Mutations in a minibinder directed at a PadR family regulator

A tyrosine on one of the target's helices lay at the heart of the binding site, with a proline beside it and arginine and lysine side chains nearby. The target was a PadR family transcriptional regulator from Planctomycetota, and the binder was a helical minibinder of 94 residues. All structures were computed, and every binding outcome was a prediction from the modeled interface rather than a measurement.

Target sequence: MADLVLRRMLLGFMRLHVLYHADKEPTCGTELMHELREHGYDVGPGTLYPMLRELLEAGHLACEARTVAGKRRKNYRATAGGRRLLAAAREKLTELVDEIVHDRDAMKMRRGRGENAGRAKGGRKKSRRES

Starting binder sequence: EINEKVMDIAEDIYFGYDGGKLLVINSKKEAKKATKKMAKHIKKQNLTKDELKLLLKYAKEFVKNVKSGPSKEVIKLRKLYLKGVVKYIKKLIN

Predicted starting complex, target first:
């Protein structure tokens, strides 16, 4: 199976999920694990915590210790750098979703829509879009 | 199901448990000291054998998944620490 390539892609997506949730509210590792698993990612602490440390070291997350009922937990939140990374990623994700998910080119209209491309009803093979 | 107690301890292993600062290891001596300190921390949690087996699984994954650090030496020192923690957890299971 080409699981290695797909897994590397999904690990990238997980970083964006982490930044997104940590930007909405400070969050902890167990909450992040629940969120990622709800989205269908196969993730455990052996993957999540190295990813969180990477984001911390790159300056995209900040962490503080909190004690609740005698238990210490780390809360993570996106930094200004993490928010800038999310903003840049959103732009690229929009392009990616348009092309890969919806089969549309960025753009103008290569083909003017609806014009005659011949009676475009049911033209197979032509999923080239319009927008 | 997510075991939050074991996850919290796994987090402490990977990041250190002194506040929000990352555990930094700059020598073999520091790696051994960190291992010993973490061993005491784990012992205080009074984990069951099932919890220890789960924690062992995560600690082994940490050894495998240590990312490239600022230098090969730093990576080796972090692996030395993590391997020490793995060895200790195995000892507790027996």
């Amino acid at each position: 199976m080409a699981d290695l390539v797909l897994r590397r892609m999904l690990l990238g997506f997980m970083r964006l999920h982490v930044l997104y949730h940590a930007d909405k509210e400070p969050t902890c590792g167990t909450e992040l694990m629940h969120e990622l698993r709800e989205h269908g990612y196969d993730v455990g602490p052996g993957t999540l915590y190295p990813m969180l440390r990477e984001l911390l070291e790159a300056g995209h997350l900040a962490c503080e210790a909190r004690t609740v009922a005698g238990k210490r937990r780390k809360n993570y939140r996106a930094t200004a750098g993490g928010r800038r990374l999310l903003a840049a990623a959103r732009e690229k994700l929009t392009e990616l979703v348009d092309e890969i998910v919806h089969d549309r080119d960025a753009m103008k209209m290569r083909r003017g829509r609806g014009e005659n491309a011949g009676r475009a009803k049911g033209g197979r093979k032509k999923s080239r879009r319009e927008s | 199901e997510i075991n939050e107690k074991v996850m919290d301890i796994a987090e402490d292993i990977y990041f250190g448990y002194d506040g929000g600062k990352l555990l930094v290891i700059n020598s073999k001596k520091e790696a051994k000291k960190a291992t010993k300190k973490m061993a005491k921390h784990i012992k205080k949690q009074n984990l069951t054998k099932d919890e220890l087996k789960l924690l062992l699984k995560y600690a082994k994954e940490f050894v495998k998944n240590v990312k490239s650090g600022p230098s090969k030496e730093v990576i080796k020192l972090r692996k030395l620490y993590l391997k020490g923690v793995v060895k200790y957890i195995k000892k507790l299971i027996n």

In the starting design, binder M7, E11, Y14 and F15 on helix 1 and F62 on helix 3 surrounded that tyrosine, target Y49. Binder E4 and D8 formed salt bridges with target R73, and binder D12 paired with target K74. Each design was made from the running best, initially this sequence, and compared with it. All mutations were in the binder.

The I2H/F15Y/K67F design was predicted to underperform the running best by a wide margin. Binder H2 lost the isoleucine's contacts with target M33, H34 and R37, and binder position 67 stayed off the interface. Binder Y15 gained hydrogen bonds to target Y76 and the R53 backbone but left Y49 and L52. Binder M7 also stopped resting against target Y49, and binder G16 lost its backbone hydrogen bond to target K74. No single mutation could be blamed.

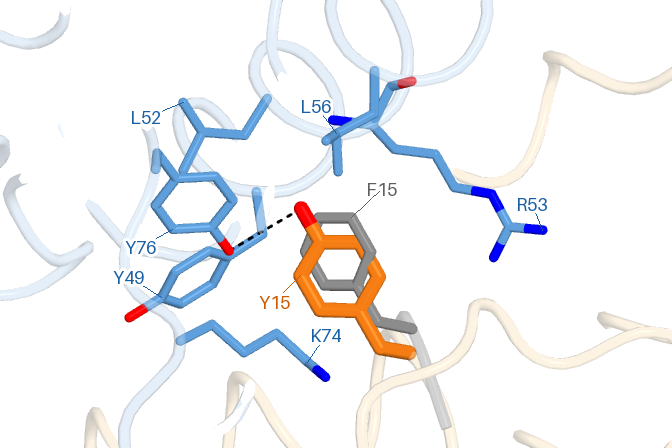
F15Y with target Y49, L52, R53, L56, K74 and Y76, showing the old side chain in gray, the new one in orange and target residues in blue. In every panel, a dashed line is a polar contact in that particular model; a bond that most other predictions lack is treated as absent in the text.

The I2D/M7F/F15E variant was a much weaker predicted binder than the running best. Binder D2 made no lasting contact, and binder F7 reached target R37 while leaving T30 and Y49. Binder E15 exchanged most of the phenylalanine's packing for salt bridges with target R53 and K74. The whole binder shifted, suggesting that the nonpolar contacts around target Y49 had helped hold it in place.

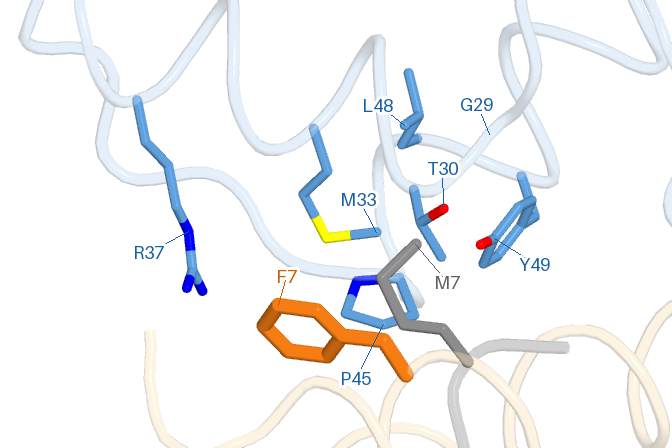
M7F with target T30, M33, R37, P45 and Y49 among the surrounding residues.

Carrying I2N alone, the binder was expected to bind about as before. This loop position near the N-terminus lost its contacts with target M33, H34 and R37, which implied that they contributed little. Their loss was therefore unlikely to explain the preceding declines.

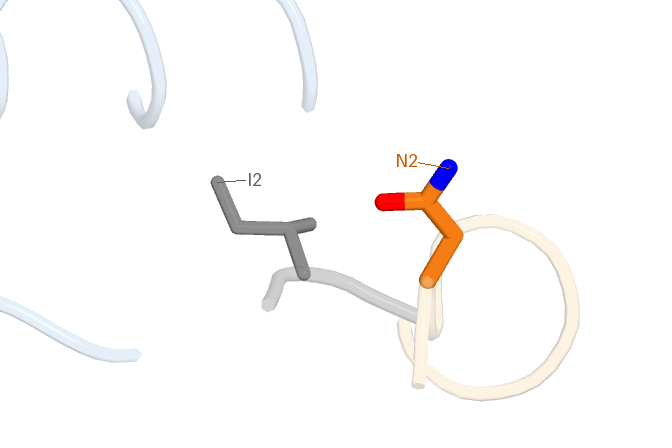
I2N, with the old binder laid onto the new pose and no target residue close enough to draw.

With R78K in place on helix 4, predicted binding stayed about level. The lysine no longer lay against target R53 as the arginine had, but it kept a positive charge nearby, so any repulsion probably remained.

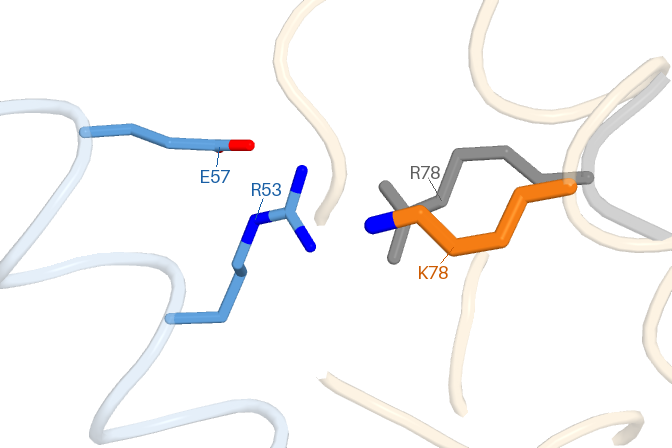
R78K with target R53 and E57.

The computed effect of A10I/Y17D/N65Y was unfavorable for binding. Binder I10 pressed against target P45 and Y49, where alanine had only grazed Y49, and binder loop position 17 remained marginal. On helix 3, binder Y65 lost the asparagine's hydrogen bond to the backbone of target G46. Either crowding or that lost bond could have contributed.

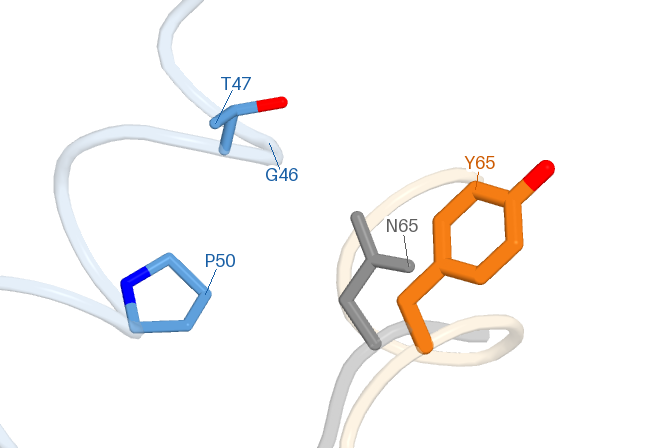
N65Y with target G46, T47 and P50.

The predicted affinity conferred by Y58D exceeded that of the starting design, and this variant became the running best. On helix 3, the aspartate touched target P45 as the tyrosine had. Elsewhere, binder N65 gained contact with target P50 and binder R78 formed a salt bridge with target E57, while the bridge between binder D12 and target K74 disappeared. Replacing the bulky ring with a smaller, acidic group may have let the binder settle more favorably.

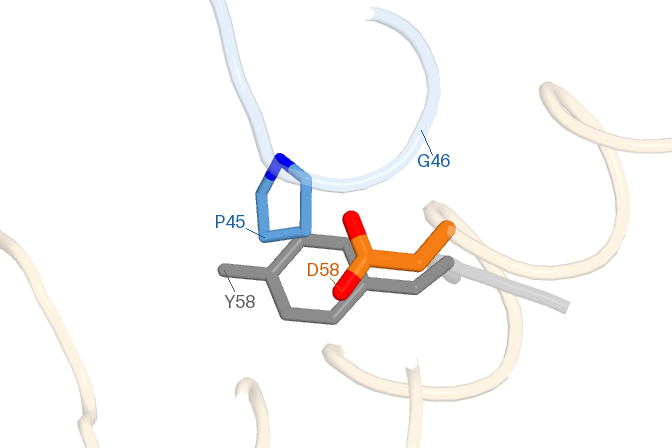
Y58D with target P45 and G46.

The Y14F/F15W/G20Y design underperformed the new running best in the model. Binder F14 kept the tyrosine's contacts, and binder Y20 in the loop leaned on target K74. Binder W15 hydrogen-bonded to target Y76 but lost Y49, L52 and L56, and the salt bridge between binder E4 and target R73 broke. The larger indole may have fitted poorly, although its effect was not isolated.

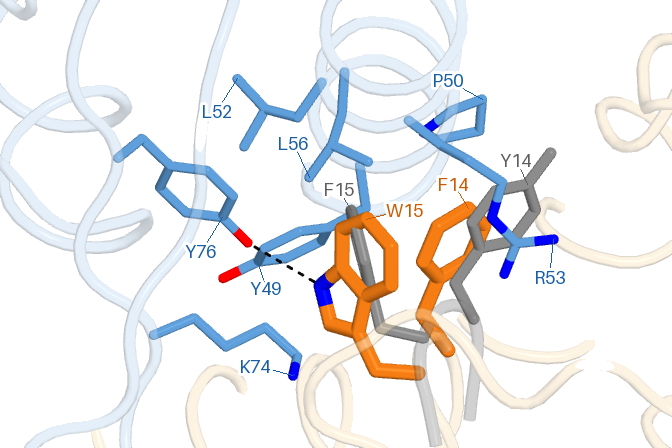
F15W and Y14F with target Y49, P50, L52, R53, L56, K74 and Y76.

The F15L/Y17P/S68L variant was a stronger predicted binder than the running best and replaced it. Binder L15 touched less of the target than phenylalanine had but retained target R53, K74 and Y76. Binder L68 rested against target E54, which serine had scarcely reached. Binder P17 made no stable contact, yet in its loop K21 gained a backbone hydrogen bond to target K74 and binder L22 met target L56. Leucine 15 or proline 17 may have helped that loop settle, but the gain belonged to the mutations as a set.

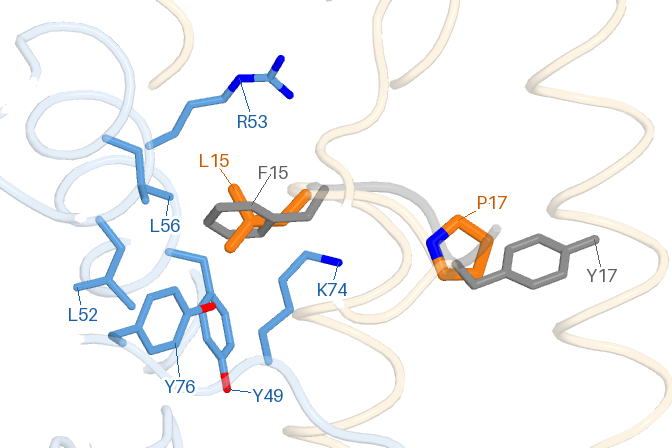
F15L and Y17P with target Y49, L52, R53, L56, K74 and Y76.

Carrying Y14W, the binder was expected to bind the target less readily. The tryptophan on helix 1 kept the contacts with target Y49, P50 and R53 and added a hydrogen bond to the Y49 backbone. However, binder M7 lost target P45, and binder K21 lost its bond to target K74. Accommodating the larger ring apparently disturbed other parts of the interface.

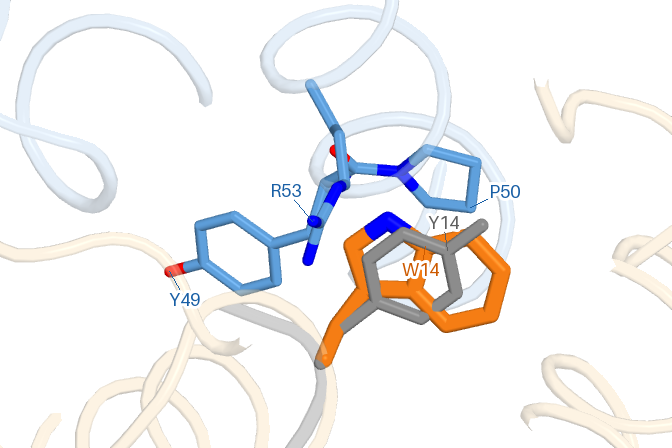
Y14W with target Y49, P50 and R53.

With V24N/K83L/K90E in place, modeled binding stayed about level. Binder N24 in the loop gained a hydrogen bond to target R53, while binder positions 83 and 90 on helix 4 remained out of contact. Binder D8 added a salt bridge with target K71, and binder G19 lost a backbone hydrogen bond to target K74. The mutations were not carried forward.

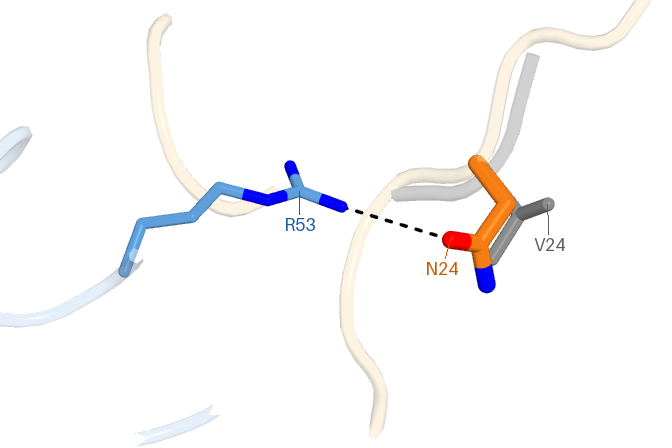
V24N, from the combined design, with target R53.

The computed effect of V24N alone was neutral for binding. Asparagine again hydrogen-bonded to target R53 where valine had made no lasting contact. Such a bond may have gained little because both partners could otherwise bond to water.

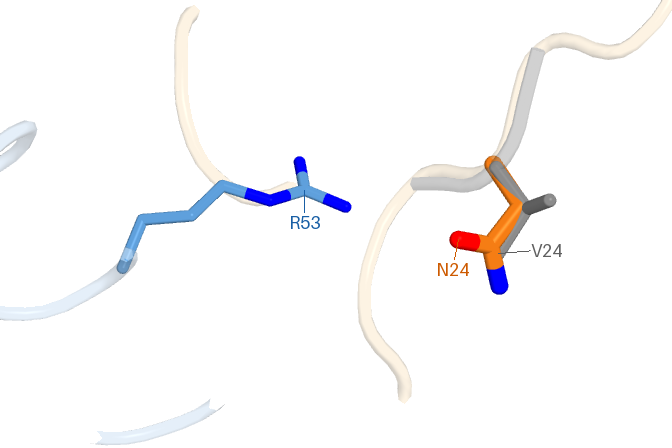
V24N, as a single mutation, with target R53.

The predicted affinity conferred by E1Y/D8L/L23K trailed far behind that of the running best. Binder position 1 still only brushed target R37, and binder K23 preserved the backbone hydrogen bond to target R53. Binder L8 lost the aspartate's salt bridge with target R73, while binder G19 and K21 lost their bonds to target K74. Removing an acid that faced this basic strand was a plausible cause, though it was not tested alone.

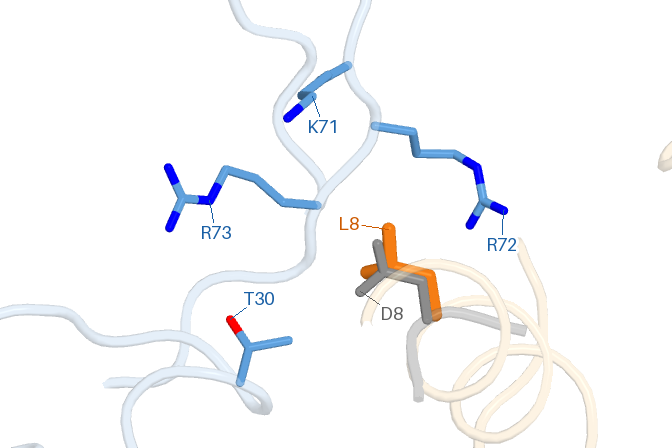
D8L with target T30, K71, R72 and R73.

The A10M design was predicted to underperform the running best. Methionine kept the alanine's contact with target Y49 and extended to P45, as isoleucine had earlier. Both larger residues appeared in poorer designs, suggesting that this helix 1 position had little room to spare.

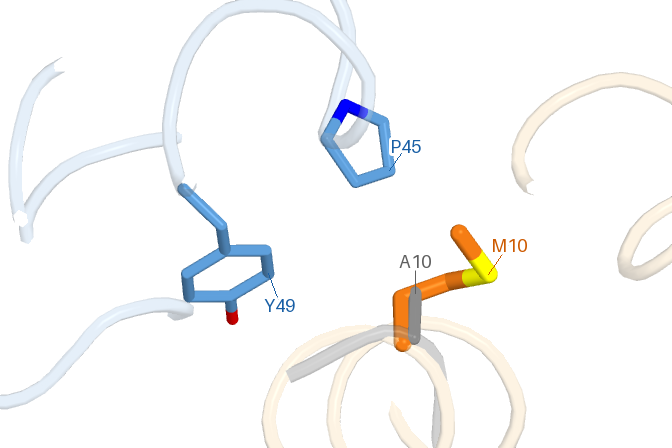
A10M with target P45 and Y49.

The N94Q variant was essentially no different from the running best in predicted binding. Neither amide made lasting contact with the target from the binder's C-terminus.

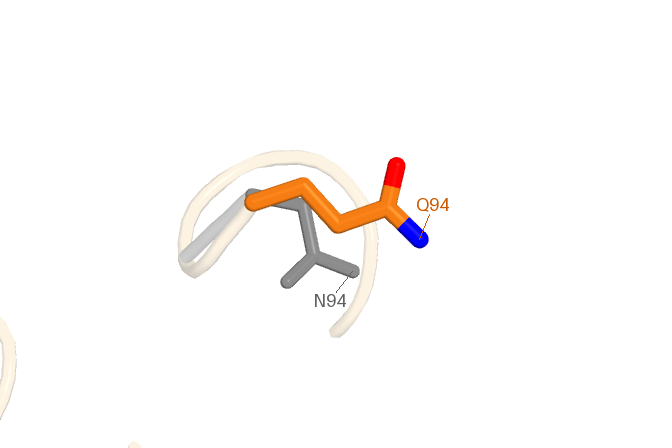
N94Q, with no target residue close enough to draw.

Carrying E11H/D18L/L23Y, the binder was expected to bind far less readily. Binder H11 kept the hydrogen bond to target Y76, and binder Y23 kept the backbone bond to target R53. However, binder positions 16 and 18 lost their backbone bonds to target K74, and binder L15 moved from target K74 and Y76 to Y49 and L52. Removing negative charge near the target lysine may have loosened the loop, but the individual contributions were unresolved.

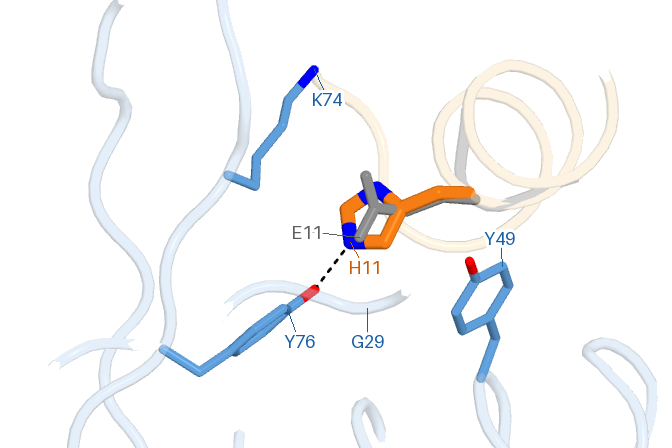
E11H with target G29, Y49, K74 and Y76.

With D58E in place, predicted binding stayed about level, and aspartate was retained. Glutamate kept the contact with target P45 and added a hydrogen bond to the G46 backbone without evident benefit. Either acid appeared to suit this position.

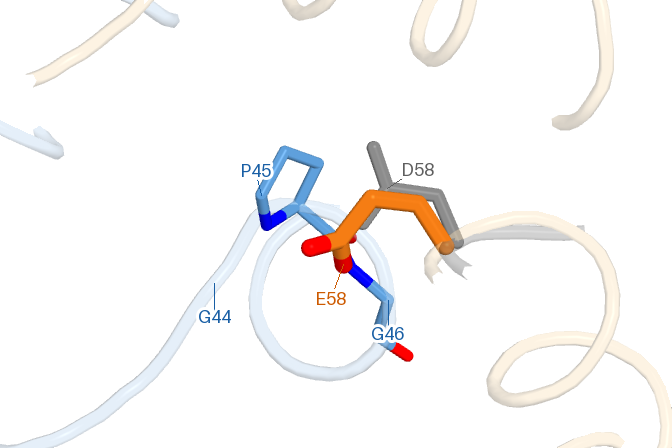
D58E with target G44, P45 and G46.

The computed effect of L15D was strongly unfavorable for binding. Aspartate replaced the leucine's packing against target R53, K74 and Y76 with salt bridges to R53 and K74. Binder G16 and K21 lost their bonds to target K74, and binder L22 left target L56. Together with the earlier glutamate design, this suggested that the nonpolar stems of the target's basic side chains mattered more here than their charges.

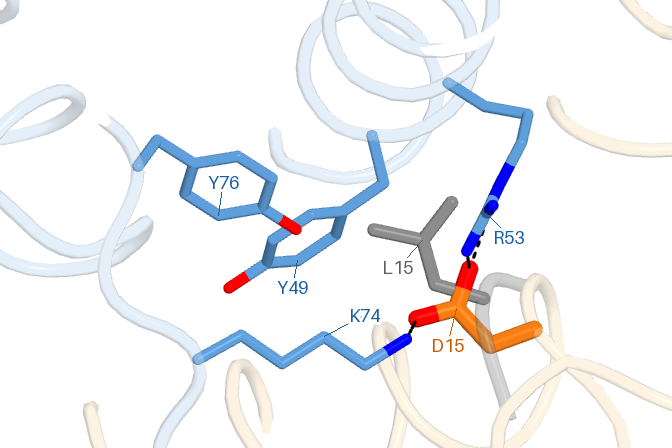
L15D with target Y49, R53, K74 and Y76.

The predicted affinity conferred by K21H roughly equaled that of the running best, which was kept. Histidine preserved this loop position's hydrogen bond to target K74, consistent with a bond made through the backbone. Binder G19 lost its own bond to that lysine at no apparent cost.

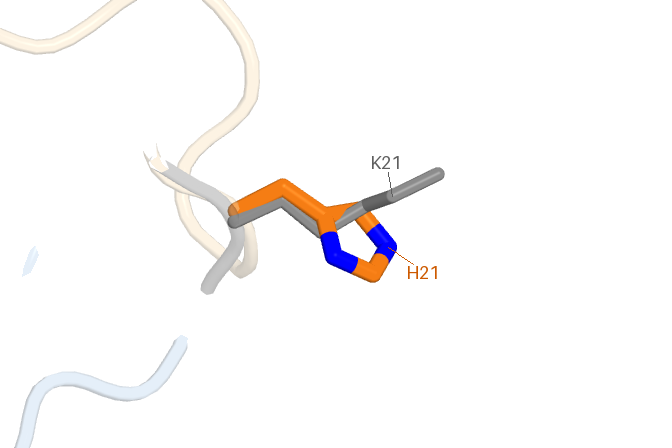
K21H, with no target residue close enough to draw.

The best design overall carried F15L/Y17P/Y58D/S68L. It was predicted to bind far better than the starting design, and its interface was modeled with confidence.

Final binder sequence: EINEKVMDIAEDIYLGPDGGKLLVINSKKEAKKATKKMAKHIKKQNLTKDELKLLLKDAKEFVKNVKLGPSKEVIKLRKLYLKGVVKYIKKLIN

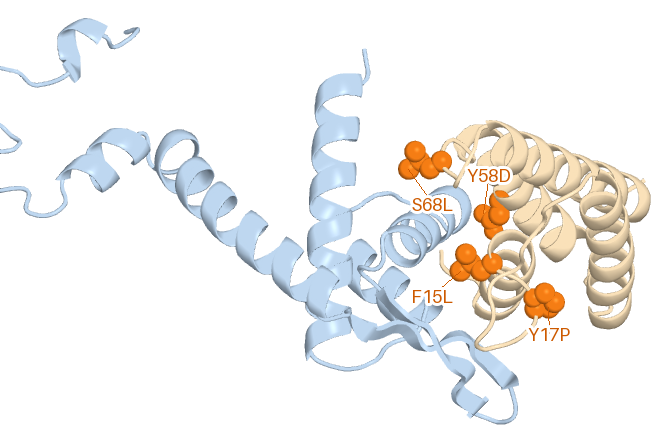
The final complex, with the target in pale blue, the binder in pale orange and the side chains that differ from the start as orange spheres.

The predictions favored a binder that enclosed target Y49 and the nearby P45 and P50 with M7, A10, E11 and Y14 from helix 1 and F62 from helix 3. Binder position 10 did best when small, and position 14 preferred tyrosine to tryptophan. Binder position 15 favored a moderately sized nonpolar residue, with leucine in the best design. Aspartate there was strongly unfavorable, and glutamate, tyrosine and tryptophan each appeared in poorer combined designs. Binder position 58 favored either acid over tyrosine, while P17 and L68 were supported only in combination with L15.

Along the target's basic strand, the predictions favored keeping binder E4 and D8 opposite target R73, binder E11 beside target K74 and Y76, and the backbone of the loop after helix 1 bonded to target K74, although the evidence for those acids came from combined mutations. The changes to avoid were added bulk around target Y49, an acid at binder position 15 and loss of the acids facing the strand. Extra hydrogen bonds from binder positions 24 and 58 brought no predicted gain.